# Fitting a minibinder to a site of helix and loop

How can one small protein cover a greasy stretch of helix while also satisfying the charges and backbone groups beside it? That is the problem posed by this site on cyclic pyranopterin monophosphate synthase from *Geotalea uraniireducens*. Every structure and every change in binding described here comes from computation, not measurement.

Target sequence: MSFNHFDEQGQAIMVDVSGKEPTLRTARAQAVVRLRPETLQAILDGRMTKGDVLGVARLAGIAAAKKTPELIPLSHPLAIHHAAVEFATDPETGEIAVTATVRAFERTGVEMEAMVSASVAALTVYDMCKGSDKGITIGQVALLYKEGGKSGVYRREEER

Starting binder: MSYFSIRDANRLMSFIKRVGFSIDDLEEFLESVDRFLKNNKNPENRAGYTEYRSRLAEYIRENR

The predicted pose of the binder on its target:
């Protein structure tokens, strides 16, 4: 909520932000997947029966970034210039940190596109592994970073 | 058995065509498929994934 002006009676009026200038917008979000360590090792060794788990999850995350306005009702359609999904794995713990980075030249940020992308990539890991690992969880989903808006850079202090 | 099947290949190719990924993204995915095939020793996985790999490569070539 931004109240920038008051009328002659002292009542707050809302400034219409529809006139924002397009800028280069970047956002990065992360979803953490926990698997049994042996399931994660099977993914890394290419031994999963459903195929290339992380490769397929990356495609799903890229697609999800593009589909965000179909999923999040108040999200505006945006022309995504770039979407990437990366995975950091810890075989000792069975953790996969799924990180999605989205860029666009737009009047609004792309943090929802990054959040949806990471989430759907994580769900794809779940789907492809659930036959052999019933206990998979998807934990924290969080925005790690955004820039290009009028208010400057946001950076989460404990990036993983 | 729940190995990667021809039906799975059909579903994945249909998804790829429907979304309209960039050629750069698809070439990156093809590299991922090649790494999977290099590491996977199961004949049943290899047969289905080899067919999928061939279809993906053809699709990339046709849309370059």
């Amino acid at each position: 909520m931004s109240f920038n002006h008051f009328d002659e009676q002292g009542q707050a009026i809302m400034v219409d932000v529809s006139g924002k200038e397009p800028t280069l917008r970047t956002a990065r979000a992360q979803a953490v997947v926990r698997l049994r360590p042996e399931t994660l090792q099977a993914i890394l060794d290419g031994r999963m029966t459903k195929g290339d788990v992380l490769g397929v999850a990356r495609l799903a995350g890229i697609a999800a970034a593009k589909k965000t306005p179909e999923l999040i009702p108040l999200s505006h359609p945006l022309a995504i210039h770039h979407a990437a999904v990366e995975f950091a794995t810890d075989p000792e713990t069975g953790e996969i940190a799924v990180t999605a980075t989205v860029r666009a030249f737009e009047r609004t940020g792309v943090e929802m596109e990054a959040m949806v992308s990471a989430s759907v990539a994580a769900l794809t890991v779940y789907d492809m592994c659930k036959g052999s690992d019933k206990g998979i969880t998807i934990g924290q989903v969080a925005l790690l970073y955004k820039e290009g808006g009028k208010s400057g850079v946001y950076r989460r202090e404990e990036e993983r | 058995m729940s190995y990667f099947s021809i039906r799975d290949a059909n579903r994945l190719m249909s998804f790829i065509k429907r979304v309209g990924f960039s050629i750069d993204d698809l070439e990156e995915f093809l590299e991922s498929v090649d790494r999977f095939l290099k590491n996977n020793k199961n004949p049943e996985n290899r047969a289905g994934y080899t067919e999928y790999r061939s279809r993906l490569a053809e699709y990339i070539r046709e849309n370059r």

The target's V56, L59, I62 and A63 form the nonpolar patch, flanked by R58 and K66, and its loop runs from G46 to D52. The binder has 64 residues and three helices. Each design below is made from, and compared with, the best one so far, called the working design.

## 1. What does Y49R do beside the target loop?

The binder's Y49, in helix 3, rests against target G51 and D52 and hydrogen-bonds to the D52 backbone. With arginine there, predicted binding is about the same. The new side chain bonds to the backbone of target M48 and T49, perhaps trading one attachment for another of similar worth.

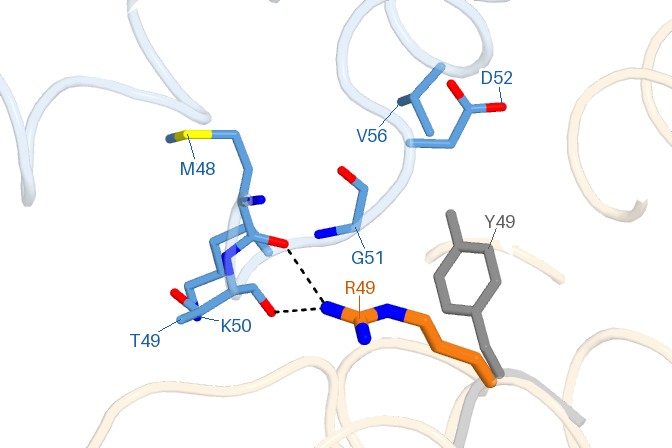
Y49R near target M48, T49, K50, G51, D52 and V56, with the old side chain gray, the new one orange and target residues blue. These views use one predicted model apiece and draw its polar contacts as dashes; the text counts only contacts that most of the models share.

## 2. Does S2N matter at the binder's N-terminus?

S2 hydrogen-bonds through its backbone to target T49. Predicted binding hardly moves. Asparagine keeps that bond, which needs no particular side chain.

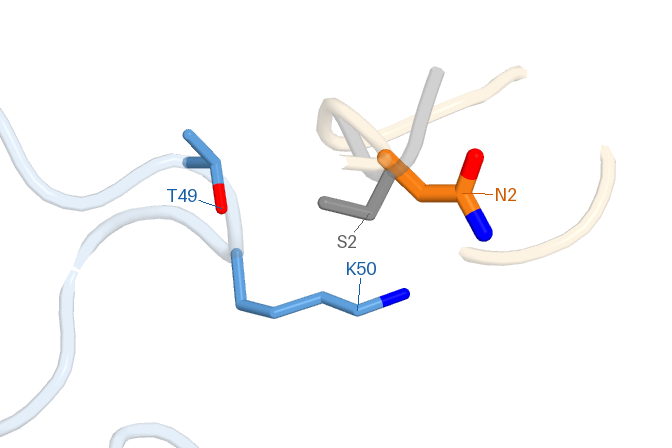
S2N beside target T49 and K50.

## 3. How does I16W suit the nonpolar patch?

I16, in binder helix 1, lies against target L59. Tryptophan makes predicted binding far weaker. It reaches target L59 and A60, but binder F15 loses target A63, F21 loses target L59, and S32 loses its hydrogen bond to target D52. The bulky ring seems to dislodge the interface, and new contacts with target K66 and K67 do not compensate.

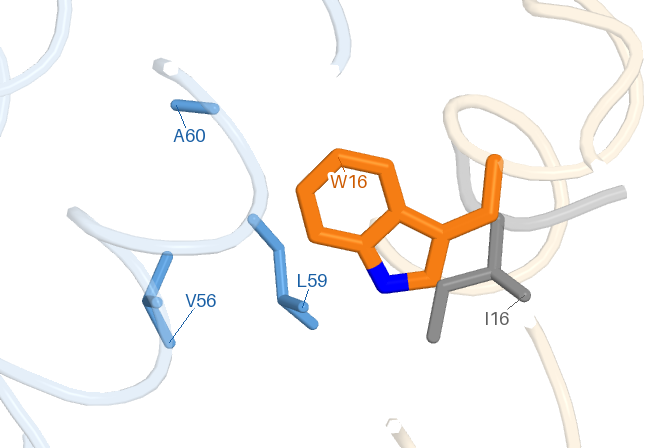
I16W with target V56, L59 and A60.

## 4. What comes of N39K at the end of helix 2?

The binder's N39 only grazes target L44 and D45. Predicted binding is stronger with lysine, and N39K joins the working design. K39 hydrogen-bonds to the L44 backbone and lies along D45. Its reach and positive charge plausibly suit this acidic spot at the end of a target helix, though the contacts alone do not establish the cause.

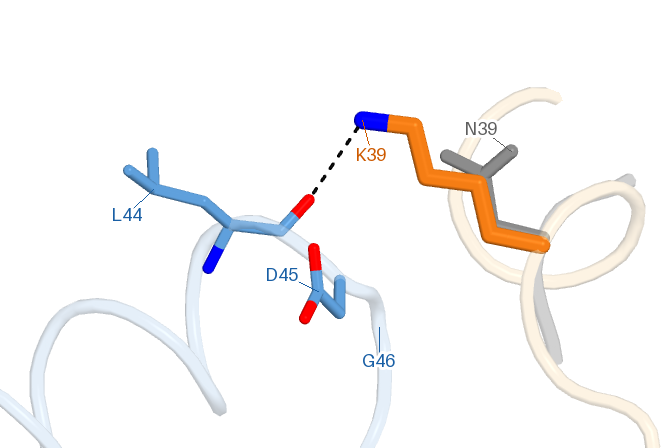
N39K beside target L44, D45 and G46.

## 5. What changes with Y49M?

In the working design, binder Y49 touches target G51 and bonds to the D52 backbone. Methionine leaves predicted binding essentially unchanged, so tyrosine stays. M49 keeps the G51 contact without the hydrogen bond, suggesting that the bond adds little.

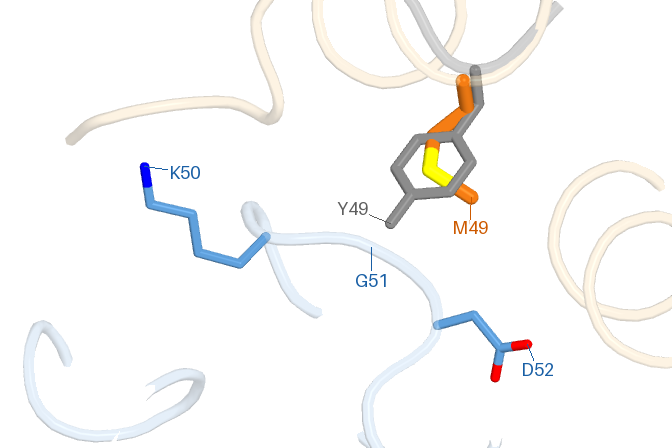
Y49M with target K50, G51 and D52.

## 6. What happens when the mutations are paired as S2N+Y49M?

Binder S2 bonds through its backbone to target T49, while binder Y49 meets target G51 and the D52 backbone. Together the mutations give slightly stronger predicted binding, and both are carried forward. N2 keeps the T49 bond and M49 touches G51. Neither mutation helps detectably alone, and the contacts do not explain the small joint gain.

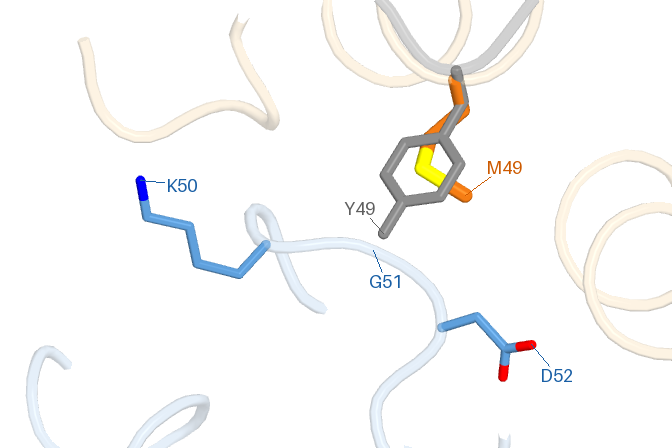
The Y49M mutation of this pair, near target K50, G51 and D52.

## 7. Does the extra length of N2Q make a difference?

The binder's N2 holds target T49 by a main-chain hydrogen bond. Predicted binding stays level. Glutamine makes the same bond, so side-chain length appears to matter little here.

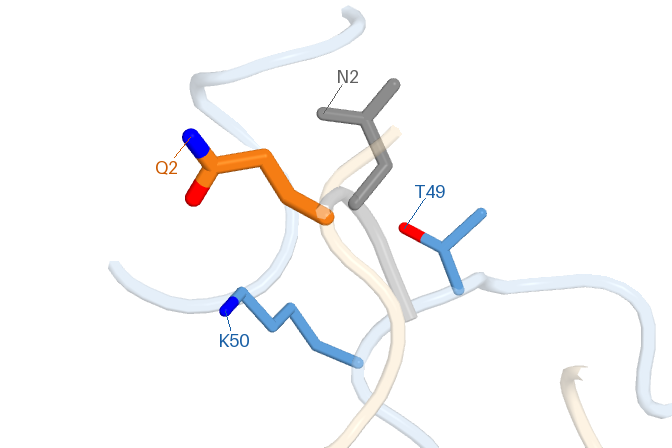
N2Q next to target T49 and K50.

## 8. How does helix 2 respond to F29L?

The ring of binder F29 covers target G55, V56 and L59. There is little change in predicted binding, and the mutation is not kept. Leucine still meets G55 and L59. Elsewhere, new hydrogen bonds to target K66 and R58 may offset losses that include a salt bridge to target K50.

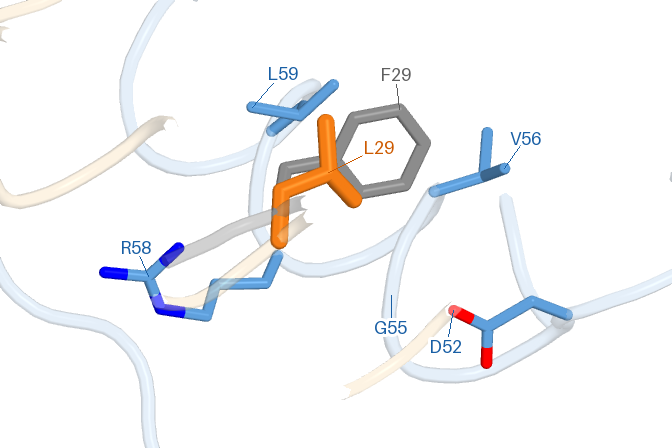
F29L with target D52, G55, V56, R58 and L59.

## 9. What follows from swapping a ring for an amide in F36Q?

F36, in binder helix 2, sits against target G46, G51 and D52. Predicted binding becomes weaker. Glutamine retains only D52, and binder N40 loses its bond to the G46 backbone. Glycines leave the main chain exposed, and a flat ring probably covers that surface better than a flexible polar group does.

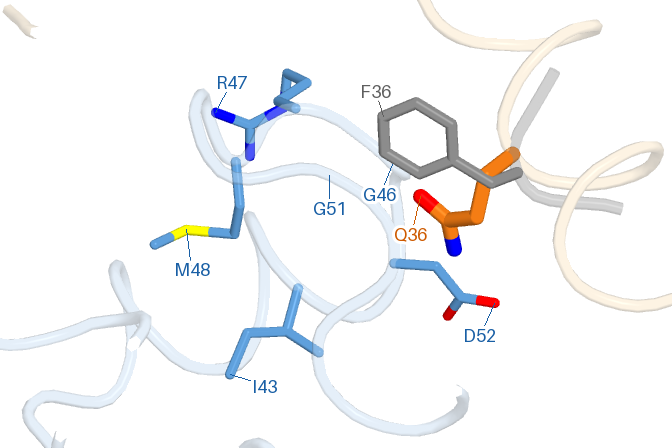
F36Q among target I43, G46, R47, M48, G51 and D52.

## 10. What does trimming to a methyl group with F29A do?

Binder F29 still spans target G55, V56 and L59. Alanine gives stronger predicted binding and enters the working design. A29 touches only L59, but binder G20, D25 and N45 gain hydrogen bonds to target K66, R58 and T49, respectively. Removing bulk may let the binder settle more favorably, despite losing the salt bridge from its D8 to target K50. Leucine brings some of the same changes without the benefit, so it may not be small enough.

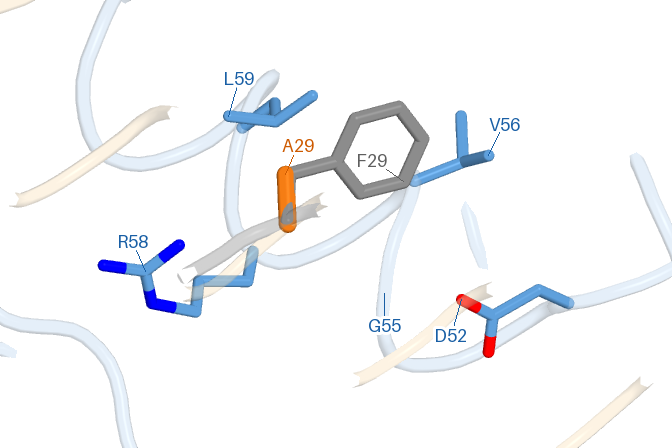
F29A with target D52, G55, V56, R58 and L59.

## 11. How does F15W+N45L fare across two helices?

Binder F15 touches target A63, and binder N45 bonds to the backbone of target M48 and T49. Predicted binding is much as before, and neither mutation is kept. W15 spreads over target L59, A60 and A63, while L45 leans on T49. Added nonpolar contact could be balancing lost hydrogen bonds, but this pair cannot separate the two effects.

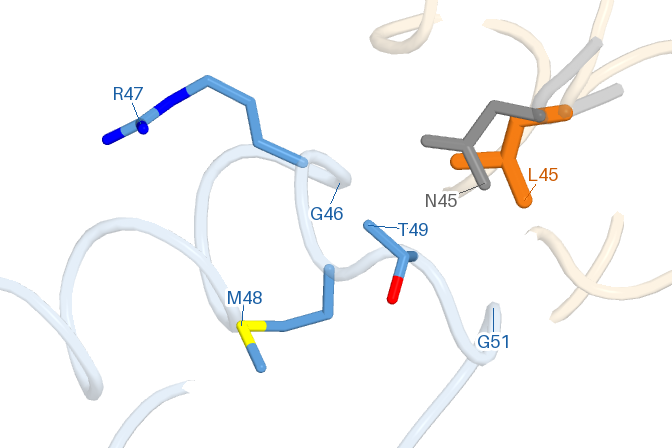
N45L near target G46, R47, M48, T49 and G51.

## 12. Does removing a charge with E31A have an effect?

E31, in binder helix 2, has no lasting contact with the target. The mutation makes no appreciable difference to predicted binding. Alanine does not engage the target either, and the salt bridge from binder E28 to target R58 disappears at no evident cost.

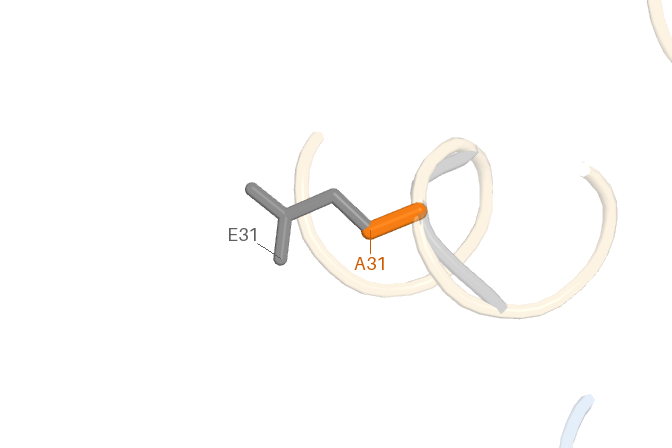
E31A, with no target residue close enough to draw.

## 13. What about adding a charge with M49K?

The binder's M49 lies against target G51 and D52. With lysine, predicted binding is weaker. It keeps G51 and bonds to the target T49 backbone, while binder N45 loses its bonds to target M48 and T49. Lysine may be competing with N45 for the loop. That would fit the neutral result for arginine in the starting binder, where N45 has no such bonds to lose.

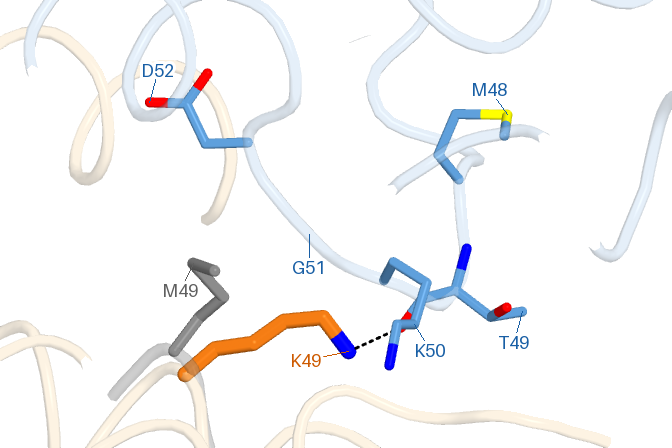
M49K with target M48, T49, K50, G51 and D52.

## 14. How does the shorter side chain of K39S compare?

Binder K39 bonds to the backbone of target L44 and touches D45. Predicted binding holds steady, and lysine remains in the working design. Serine merely brushes target D45 and G46. Lysine's contacts therefore look dispensable in this setting, and they may not fully explain its earlier advantage over asparagine.

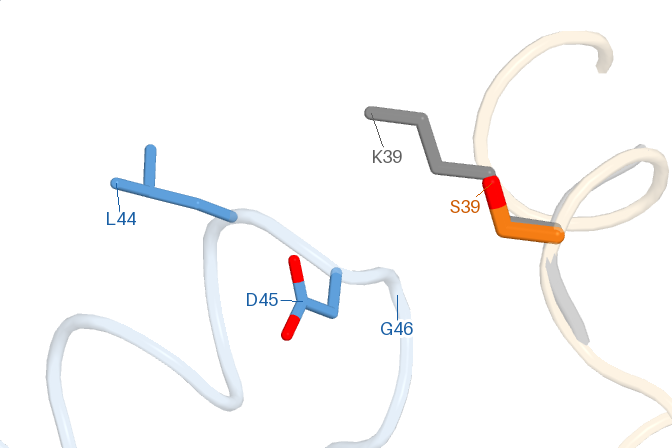
K39S beside target L44, D45 and G46.

## 15. What happens when A29Y puts a ring here again?

The binder's A29 contacts only target L59. Tyrosine results in weaker predicted binding. It covers target G55, V56 and L59, as phenylalanine does, but binder D25 loses both its hydrogen bond and its salt bridge to target R58. An aromatic ring here likely props helix 2 away from its preferred position.

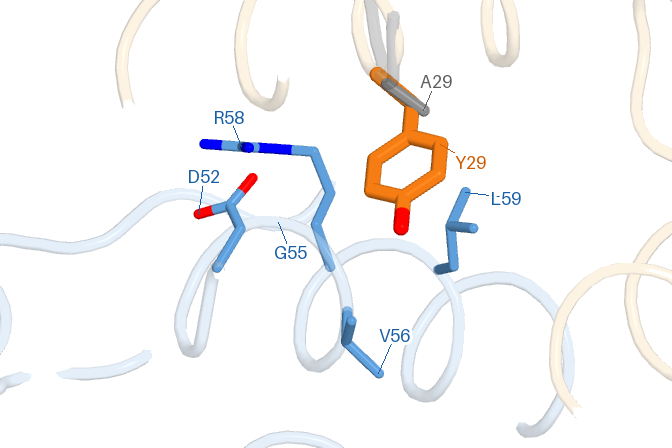
A29Y with target D52, G55, V56, R58 and L59.

## 16. Does M1S register at the tip of the chain?

The binder's M1 rests on target T49. Predicted binding is about equal with serine. S1 finds no steady partner, which suggests that this terminal contact is worth little.

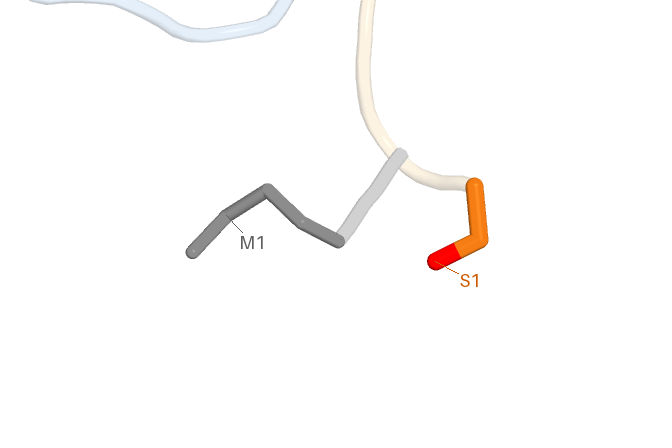
M1S, with the old binder laid onto the new pose and no target residue near enough to draw.

## 17. How does N45W sit against the loop?

From helix 3, binder N45 hydrogen-bonds to the backbone of target M48 and T49. The swap leaves predicted binding roughly where it is. Tryptophan lies against target R47 and T49, so surface contact may stand in for the lost bonds.

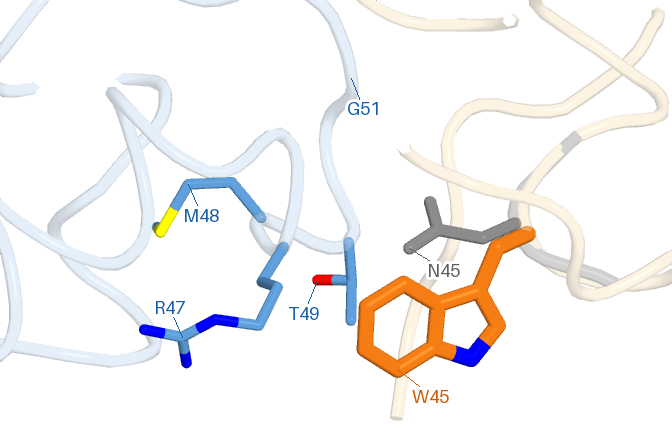
N45W near target R47, M48, T49 and G51.

## 18. What does G20W do between helices 1 and 2?

Binder G20 bonds through its backbone to target K66. Predicted binding shows no real change. W20 preserves that bond, and its ring presumably points away from the target.

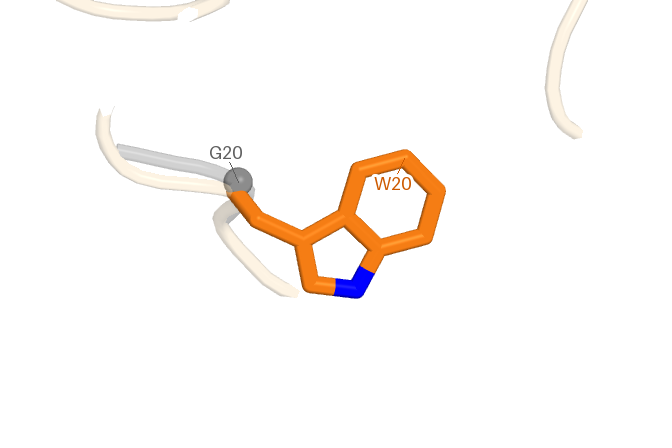
G20W, with no target residue close enough to be shown.

## What this target wants from a binder

The best design overall is design 10, carrying S2N+F29A+N39K+Y49M. Its predicted binding is far stronger than that of the starting binder, and its interface is modelled with confidence.

Final binder: MNYFSIRDANRLMSFIKRVGFSIDDLEEALESVDRFLKKNKNPENRAGMTEYRSRLAEYIRENR

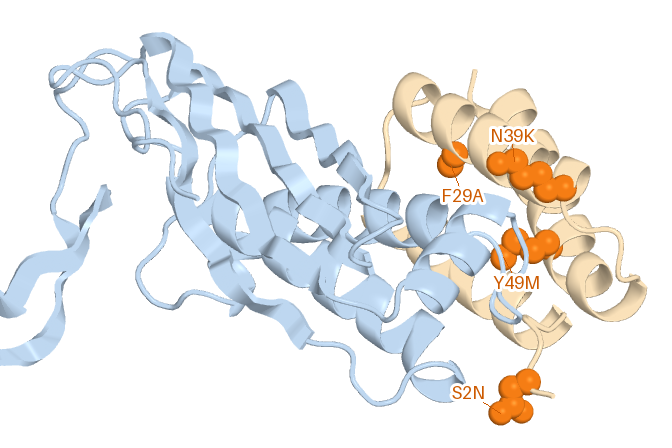
The whole final complex, with the target pale blue, the binder pale orange and side chains that differ from the start as orange spheres.

On the target helix, the predictions favor nonpolar side chains of the right size. Binder L12, F15, I16, V19 and F21 cover the patch from target V56 to A63. Position 16 does far better with isoleucine than tryptophan, and position 29 does best with alanine among the residues tried. Alongside them, binder D25 and E28 pair with target R58, although the E28 salt bridge appears expendable.

At the target loop, the predictions favor phenylalanine at binder position 36 to cover the glycines, and methionine over lysine at position 49. The binder's N-terminal backbone holds target T49, with little preference among the side chains tried at positions 1 and 2. Lysine or serine serves at binder position 39, and positions 20, 31 and 45 tolerate the substitutions tested.

The changes to avoid are a bulky ring at binder position 16 or 29, glutamine in place of F36, and lysine at 49. In these models, a side chain that touches more of the target can still cost its neighbors their contacts, so each mutation is best judged by the fit of the whole interface.